# Reading a nanobody interface on a DUF5615 protein

A leucine sits on a helix of the target, with a glutamate just before it and a run of hydrophobic residues just after, so that charged and greasy surfaces lie side by side. The target is a DUF5615 domain-containing protein from Anaerolineae, and the binder is a nanobody. All structures here are predicted, and all changes in binding are computed from them rather than measured.

Target sequence: MMRFLADENFNNEILRGLRRRVPDIDLTRIQDTELAGKPDTLILEWVAQHNYIVLSHDVNTMRGYFYERLNAELPVPGLFLVHEIKSVGAVIETLELIVLASDDTDWIGEIRYLPF

Starting nanobody: EVQLVESGGGLVQPGGSLRLSCAASGRTFDIVAMAWYRQAPGKGRELVAGIIRDFFTRYADSVKGRFTISRDNAKNTLYLQMNSLRPEDTAVYYCAAVGKGNLRSNVWPAGNFDYWGQGTLVTVSS

The two are predicted to dock like this:
Amino acid sequence: MMRFLADENFNNEILRGLRRRVPDIDLTRIQDTELAGKPDTLILEWVAQHNYIVLSHDVNTMRGYFYERLNAELPVPGLFLVHEIKSVGAVIETLELIVLASDDTDWIGEIRYLPF
Amino acid sequence: EVQLVESGGGLVQPGGSLRLSCAASGRTFDIVAMAWYRQAPGKGRELVAGIIRDFFTRYADSVKGRFTISRDNAKNTLYLQMNSLRPEDTAVYYCAAVGKGNLRSNVWPAGNFDYWGQGTLVTVSS
Repeated sequence: MMRFLADENFNNEILRGLRRRVPDIDLTRIQDTELAGKPDTLILEWVAQHNYIVLSHDVNTMRGYFYERLNAELPVPGLFLVHEIKSVGAVIETLELIVLASDDTDWIGEIRYLPF
Repeated sequence: EVQLVESGGGLVQPGGSLRLSCAASGRTFDIVAMAWYRQAPGKGRELVAGIIRDFFTRYADSVKGRFTISRDNAKNTLYLQMNSLRPEDTAVYYCAAVGKGNLRSNVWPAGNFDYWGQGTLVTVSS
């Protein structure tokens, strides 16, 4: 049900750990899609159309694009932001709990900073 | 080992309010999800409200807007504020908890919770 798209700079240790804990997770990296190298504005439009939740370390730029879409009343995806200096283990645990306890509709139009 | 003890049940008229409490003791640091379930006579237990850590809450459709789940981490206590009570809310209310090591996909089925209280009776009658 939940589908995640990790941006190109997202920490692979987090992704590997998450797949280990939730083997059936629908988790895709941007570099593995036709979106590789596209501007963030196009990525956000695409993920909104396909109901992806975006995982990113790019707090300032992604947040800015997200709010531009929200203020223009355009569809917005869920966006999970992770500061690079945060504990990898805590972020993985938070994402695992999110997958176990929620679904994609709970996060549409939401920005959340991880770990909680 | 975790023990859960509910309190706050009682008899109340339709439209009234009650606040249930669930005190948790023992090895509570592993608890990641807590919930209130209820069981009316002749029925199975059903989820009323659940909370994951302090960031996600879920409610049964029948109680949305009337009931509020909350957790006081300092006191290891789970609460259920029940407003606008109706006769169909009559049931034994149970507190439940599950630790990180026993989480499964779709955590909310009753069978996924390891720890249960003894229950507190709520009767809504005129």

Numbering is sequential along each chain, not by an antibody scheme. Target residues are labelled as such, and all others belong to the nanobody. Each step is compared with the parent sequence, the best design so far.

## The CDR2 and CDR3 loops

Step 1 makes F56I in CDR2. The starting design has no reliable placement on the target, so the partners of F56 are unknown. The mutation is predicted to impair binding and is dropped. A smaller, branched side chain replaces a ring, but there are no trustworthy contacts to explain the cost.

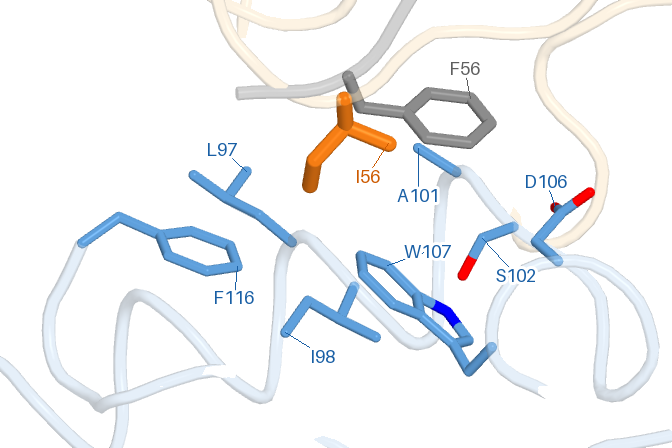
F56I is shown with target L97, I98, W107 and F116, with the old side chain in gray, the new one in orange and target residues in blue. Only one of the repeated predictions is pictured each time, with dashes for its possible hydrogen bonds; the discussion ignores those that don't recur across predictions.

Step 2, F56Y + R58Y + S105T, also changes residues whose partners are unknown. Predicted affinity falls, and the starting design remains the parent sequence. This variant cannot be placed with confidence either, so the cause stays open.

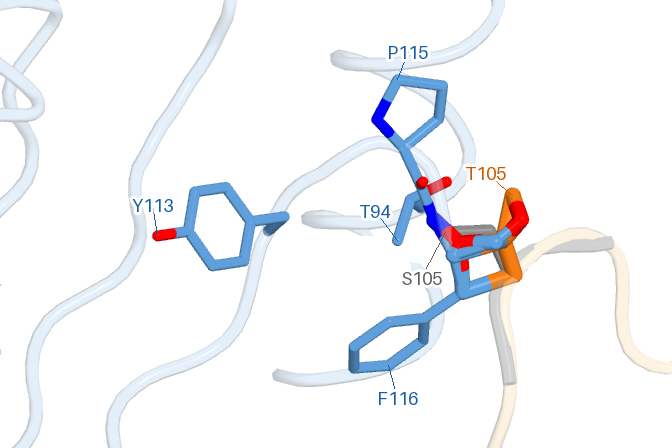
S105T is shown with target T94, Y113, P115 and F116, the old binder laid onto the new pose.

Step 3, I52V + K100Y, trims a CDR2 side chain and exchanges a CDR3 lysine for an aromatic residue. Neither original has assignable contacts. The pair is predicted to improve binding and is carried forward.

The nanobody now has a defined position. V52 rests against target L97, while Y100 packs against target E93, E96 and L97 and hydrogen-bonds to target R21 and E96. Tyrosine plausibly suits this mixed surface, offering a ring to nonpolar atoms and a hydroxyl to polar ones, although the effects of the two mutations cannot be separated.

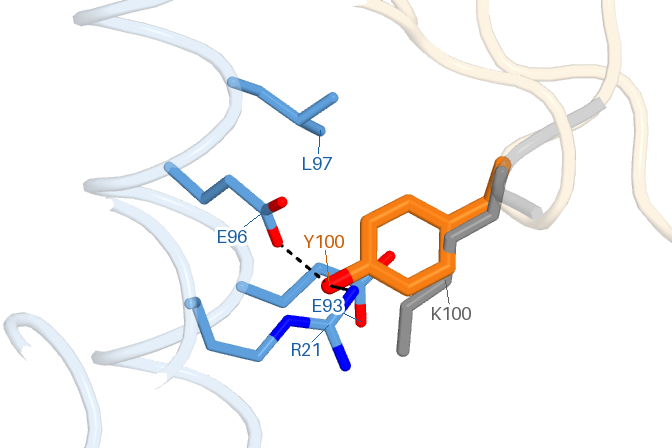
K100Y is shown with target R21, E93, E96 and L97.

Step 4, N106D, puts a negative charge on a CDR3 residue that only grazes target L100. Predicted binding is essentially unchanged, so the parent sequence keeps N106. The aspartate makes the same glancing contact, and elsewhere F55 picks up target I98. Position 106 probably engages too lightly for amide versus acid to matter.

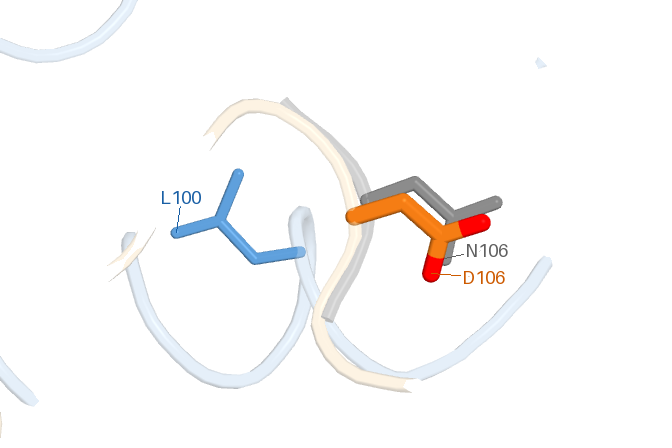
N106D is shown with target L100.

## Along the target helix and its neighbouring loops

Step 5 is F55Y + F56L + R58K, all in CDR2. In the parent sequence, F55 lies against target L97 and F116, and F56 against target A101, S102, D106 and W107. R58 merely brushes target A101, D103 and D106. The variant outperforms in silico and becomes the parent sequence.

Y55 keeps target F116, L56 packs against target L97, I98 and W107, and K58 forms a salt bridge with target D103. R53 also gains packing against target L97, while Y100 loses its packing against target E93. A better hydrophobic fit and the new charge pair may both contribute, but this step isolates neither.

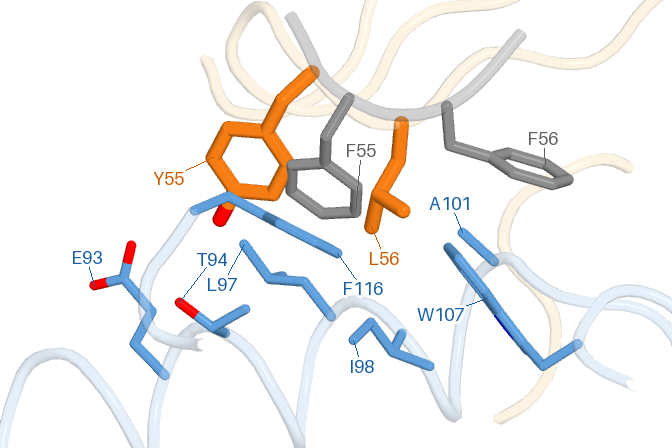
F56L and F55Y are shown with target residues including L97, I98, W107 and F116.

Step 6 is V32Y + N106S. V32, in CDR1, sits against target L97, and N106 skims target L100. Predicted affinity falls sharply, and neither mutation is kept. Both new residues retain those partners, but Y100 no longer packs against target E96 and L97. A bulky ring at position 32 may disturb Y100, though N106S could share the blame.

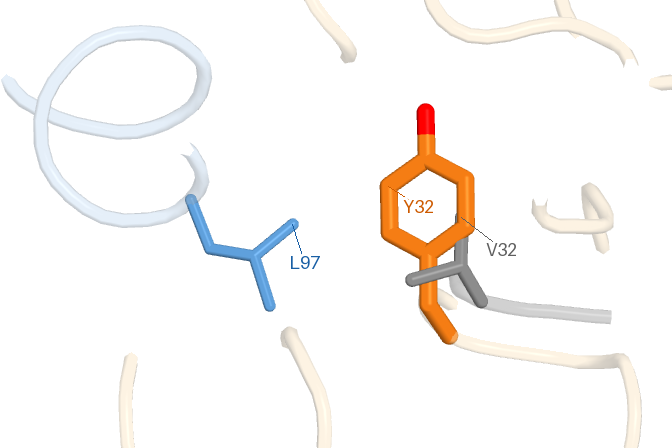
V32Y is shown with target L97.

Step 7 combines L56I + G101R + A110L. L56 contacts target L97, I98 and W107, whereas G101 and A110 in CDR3 have no lasting target partner. The variant is expected to be a weaker binder and is set aside. I56 touches the same residues as leucine, and R101 and L110 make no stable contact, so the contacts leave the loss unexplained.

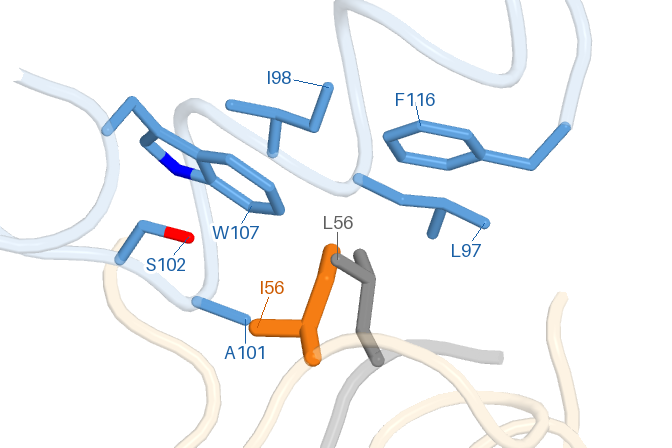
L56I is shown with target residues including L97, I98 and W107.

Step 8, R53K + K58N, alters two basic residues of CDR2. R53 forms a salt bridge with target E93 and leans on target L97, while K58 pairs with target D103. Predicted binding is greatly reduced, and the parent sequence stands. The variant has no dependable placement. Asparagine cannot make a salt bridge, and lysine lacks arginine's reach and flat guanidinium group, so weaker charge pairing at either position is a plausible cause.

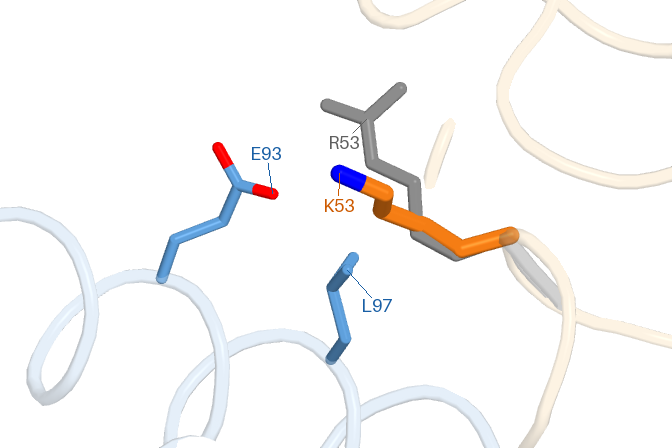
R53K is shown with target E93 and L97, the variant laid onto the earlier design's pose.

Step 9, Y55F, removes only the hydroxyl from the ring that meets target F116. This is predicted to impair binding, so Y55 stays. F55 still meets target F116, and Y100 regains packing against target E93. However, R53 loses its packing against target L97, and K58 its salt bridge with target D103. The hydroxyl has no identified hydrogen-bond partner on the target, so it may help indirectly, by influencing how CDR2 sits.

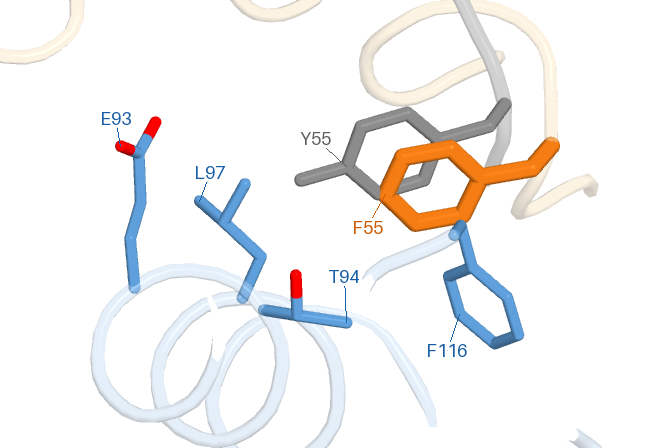
Y55F is shown with target E93, T94, L97 and F116.

## Around target L100

Step 10 is Y55A + K58N + L103Y. Y55 contacts target F116, K58 pairs with target D103, and L103 in CDR3 rests on target L100. The variant underperforms by a wide margin in silico and is discarded. Its position on the target is uncertain. Losing both a ring and a charge from CDR2 could account for the drop, but the larger side chain at position 103 cannot be judged separately.

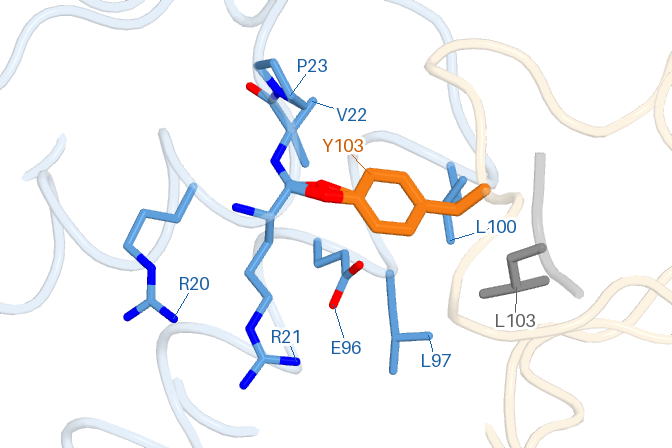
L103Y is shown with target residues including R21, E96, L97 and L100.

Step 11, S105Y, enlarges a CDR3 serine that scarcely reaches target L100. Predicted affinity rises, and the mutation joins the parent sequence. Y105 packs against target M1 and L100 and hydrogen-bonds to the backbone of target M1. Because it comes alone, this mutation earns the credit. The likely reason is that tyrosine spans a gap that serine cannot, covering hydrophobic surface while bringing a polar group within reach of the target's main chain.

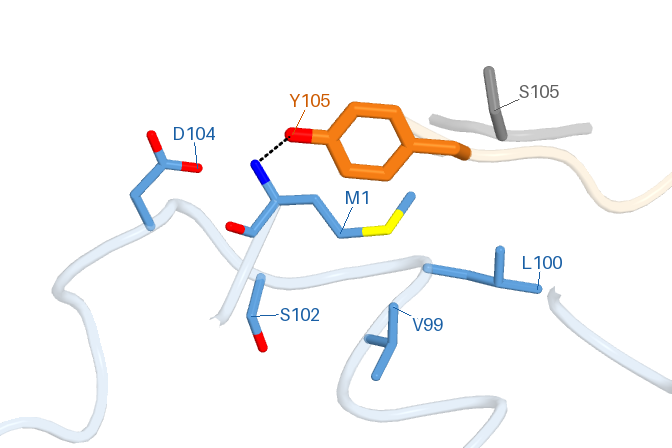
S105Y is shown with target M1, V99, L100, S102 and D104.

## Target L97 and the acidic residues nearby

Step 12 is R53D + L56I + Y100R. R53 engages target E93 and L97, and L56 now contacts target L97, I98, W107 and F116. Y100 lies against target E96 and L97, hydrogen-bonding to the glutamate. Predicted binding is reduced, and the parent sequence is retained.

D53 has no stable partner, and I56 keeps only target L97 and I98. R100 packs against target E93 and forms a salt bridge with it, and V52 gains target A101. These additions apparently fail to repay the lost contacts, and the nearby glutamate may also repel the aspartate.

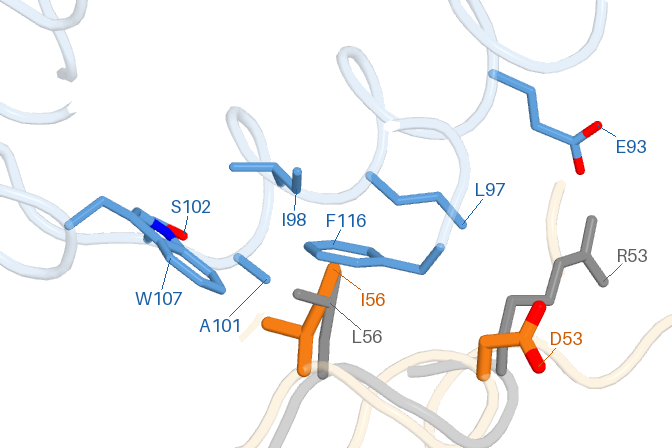
L56I and R53D are shown with target residues including E93, L97, I98, W107 and F116.

Step 13, R53G + Y100R + V107I, starts from the same R53 and Y100 contacts. V107 in CDR3 packs against target L100 and A101 and shares a backbone-to-backbone hydrogen bond with that leucine. The variant underperforms in silico and is not kept.

I107 preserves the valine's contacts, but G53 holds no target contact and R100 only grazes target E93. L56 gains target A101 while losing target L97, I98 and F116. The damage therefore more likely comes from positions 53 and 100.

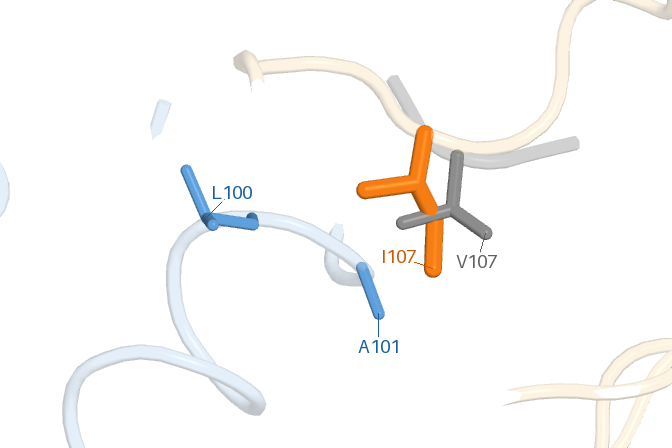
V107I is shown with target L100 and A101.

Step 14, V32K, puts a long, charged side chain where valine touches target L97. The result is expected to be a much weaker binder, so V32 remains. K32 finds no steady partner, and Y100 loses its packing against target E96. Y100 packing suffers in both the tyrosine and lysine variants, which suggests that position 32 needs to be compact and nonpolar.

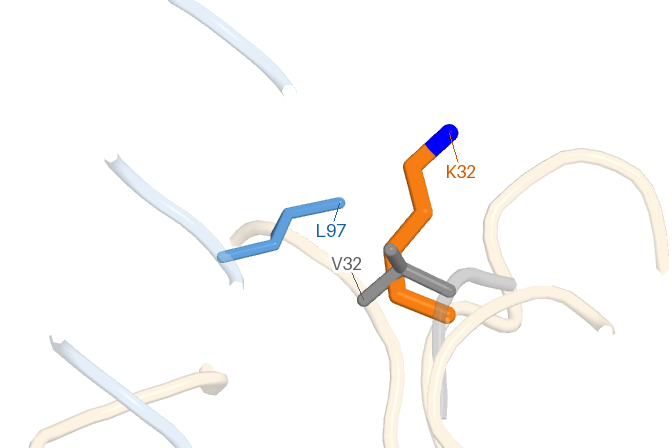
V32K is shown with target L97.

Step 15, L56Y, replaces the leucine lying against target L97, I98, W107 and F116. Predicted affinity falls, and leucine is retained. Y56 packs against target A101, S102, D106 and W107, as phenylalanine does in earlier designs, and hydrogen-bonds to target D106. Aromatic rings here seem to settle toward the target loop, where even a hydrogen bond may not make up for leaving the hydrophobic patch.

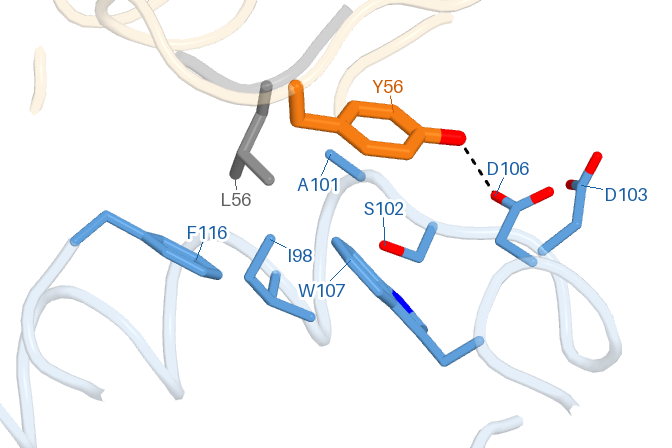
L56Y is shown with target residues including A101, S102, D106 and W107.

Step 16 is L56N + Y100N + Y105G. L56 occupies that same patch, Y100 engages target E96 and L97, and Y105 covers target M1 and L100. The combination is predicted to impair binding severely and is dropped. No reliable arrangement of the complex emerges, probably because so much nonpolar surface disappears at once, though each mutation's share is unknown.

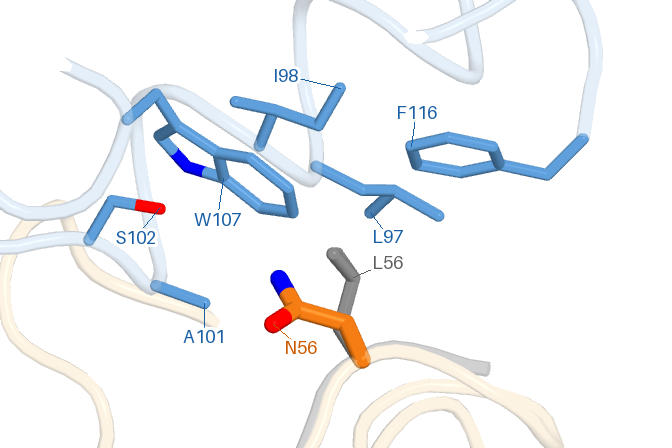
L56N is shown with target L97, I98, W107 and F116, the variant laid onto the earlier design's pose.

## The whole interface

The best design of the series carries I52V + F55Y + F56L + R58K + K100Y + S105Y. It is expected to be a much stronger binder than the starting design, and its interface is predicted with moderate confidence.

Final sequence: EVQLVESGGGLVQPGGSLRLSCAASGRTFDIVAMAWYRQAPGKGRELVAGIVRDYLTKYADSVKGRFTISRDNAKNTLYLQMNSLRPEDTAVYYCAAVGYGNLRYNVWPAGNFDYWGQGTLVTVSS

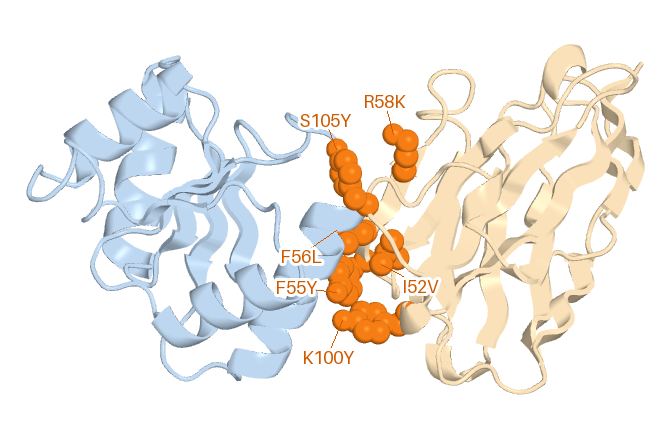
The final complex is shown with the target in pale blue, the nanobody in pale orange and the side chains that differ from the start as orange spheres.

The predictions favor a binder that surrounds target L97, here with V32, V52, R53, L56 and Y100. They prefer a compact nonpolar residue at 32, leucine at 56 for the patch extending to target I98, W107 and F116, and tyrosine over phenylalanine at 55. Basic side chains at 53 and 58 match target E93 and D103, while tyrosine at 100 combines packing with a hydrogen bond to target E96.

Further along the helix, the favored design covers target L100 with L103, Y105 and V107, the tyrosine also reaching target M1. W108, never varied here, packs against target A101 and hydrogen-bonds to its backbone.

The predictions disfavor bulk or charge at 32, isoleucine or tyrosine at 56, and combinations that remove the CDR2 salt bridges or the interface tyrosines. On this target, they favor polar contacts that add to hydrophobic packing over those gained at its expense.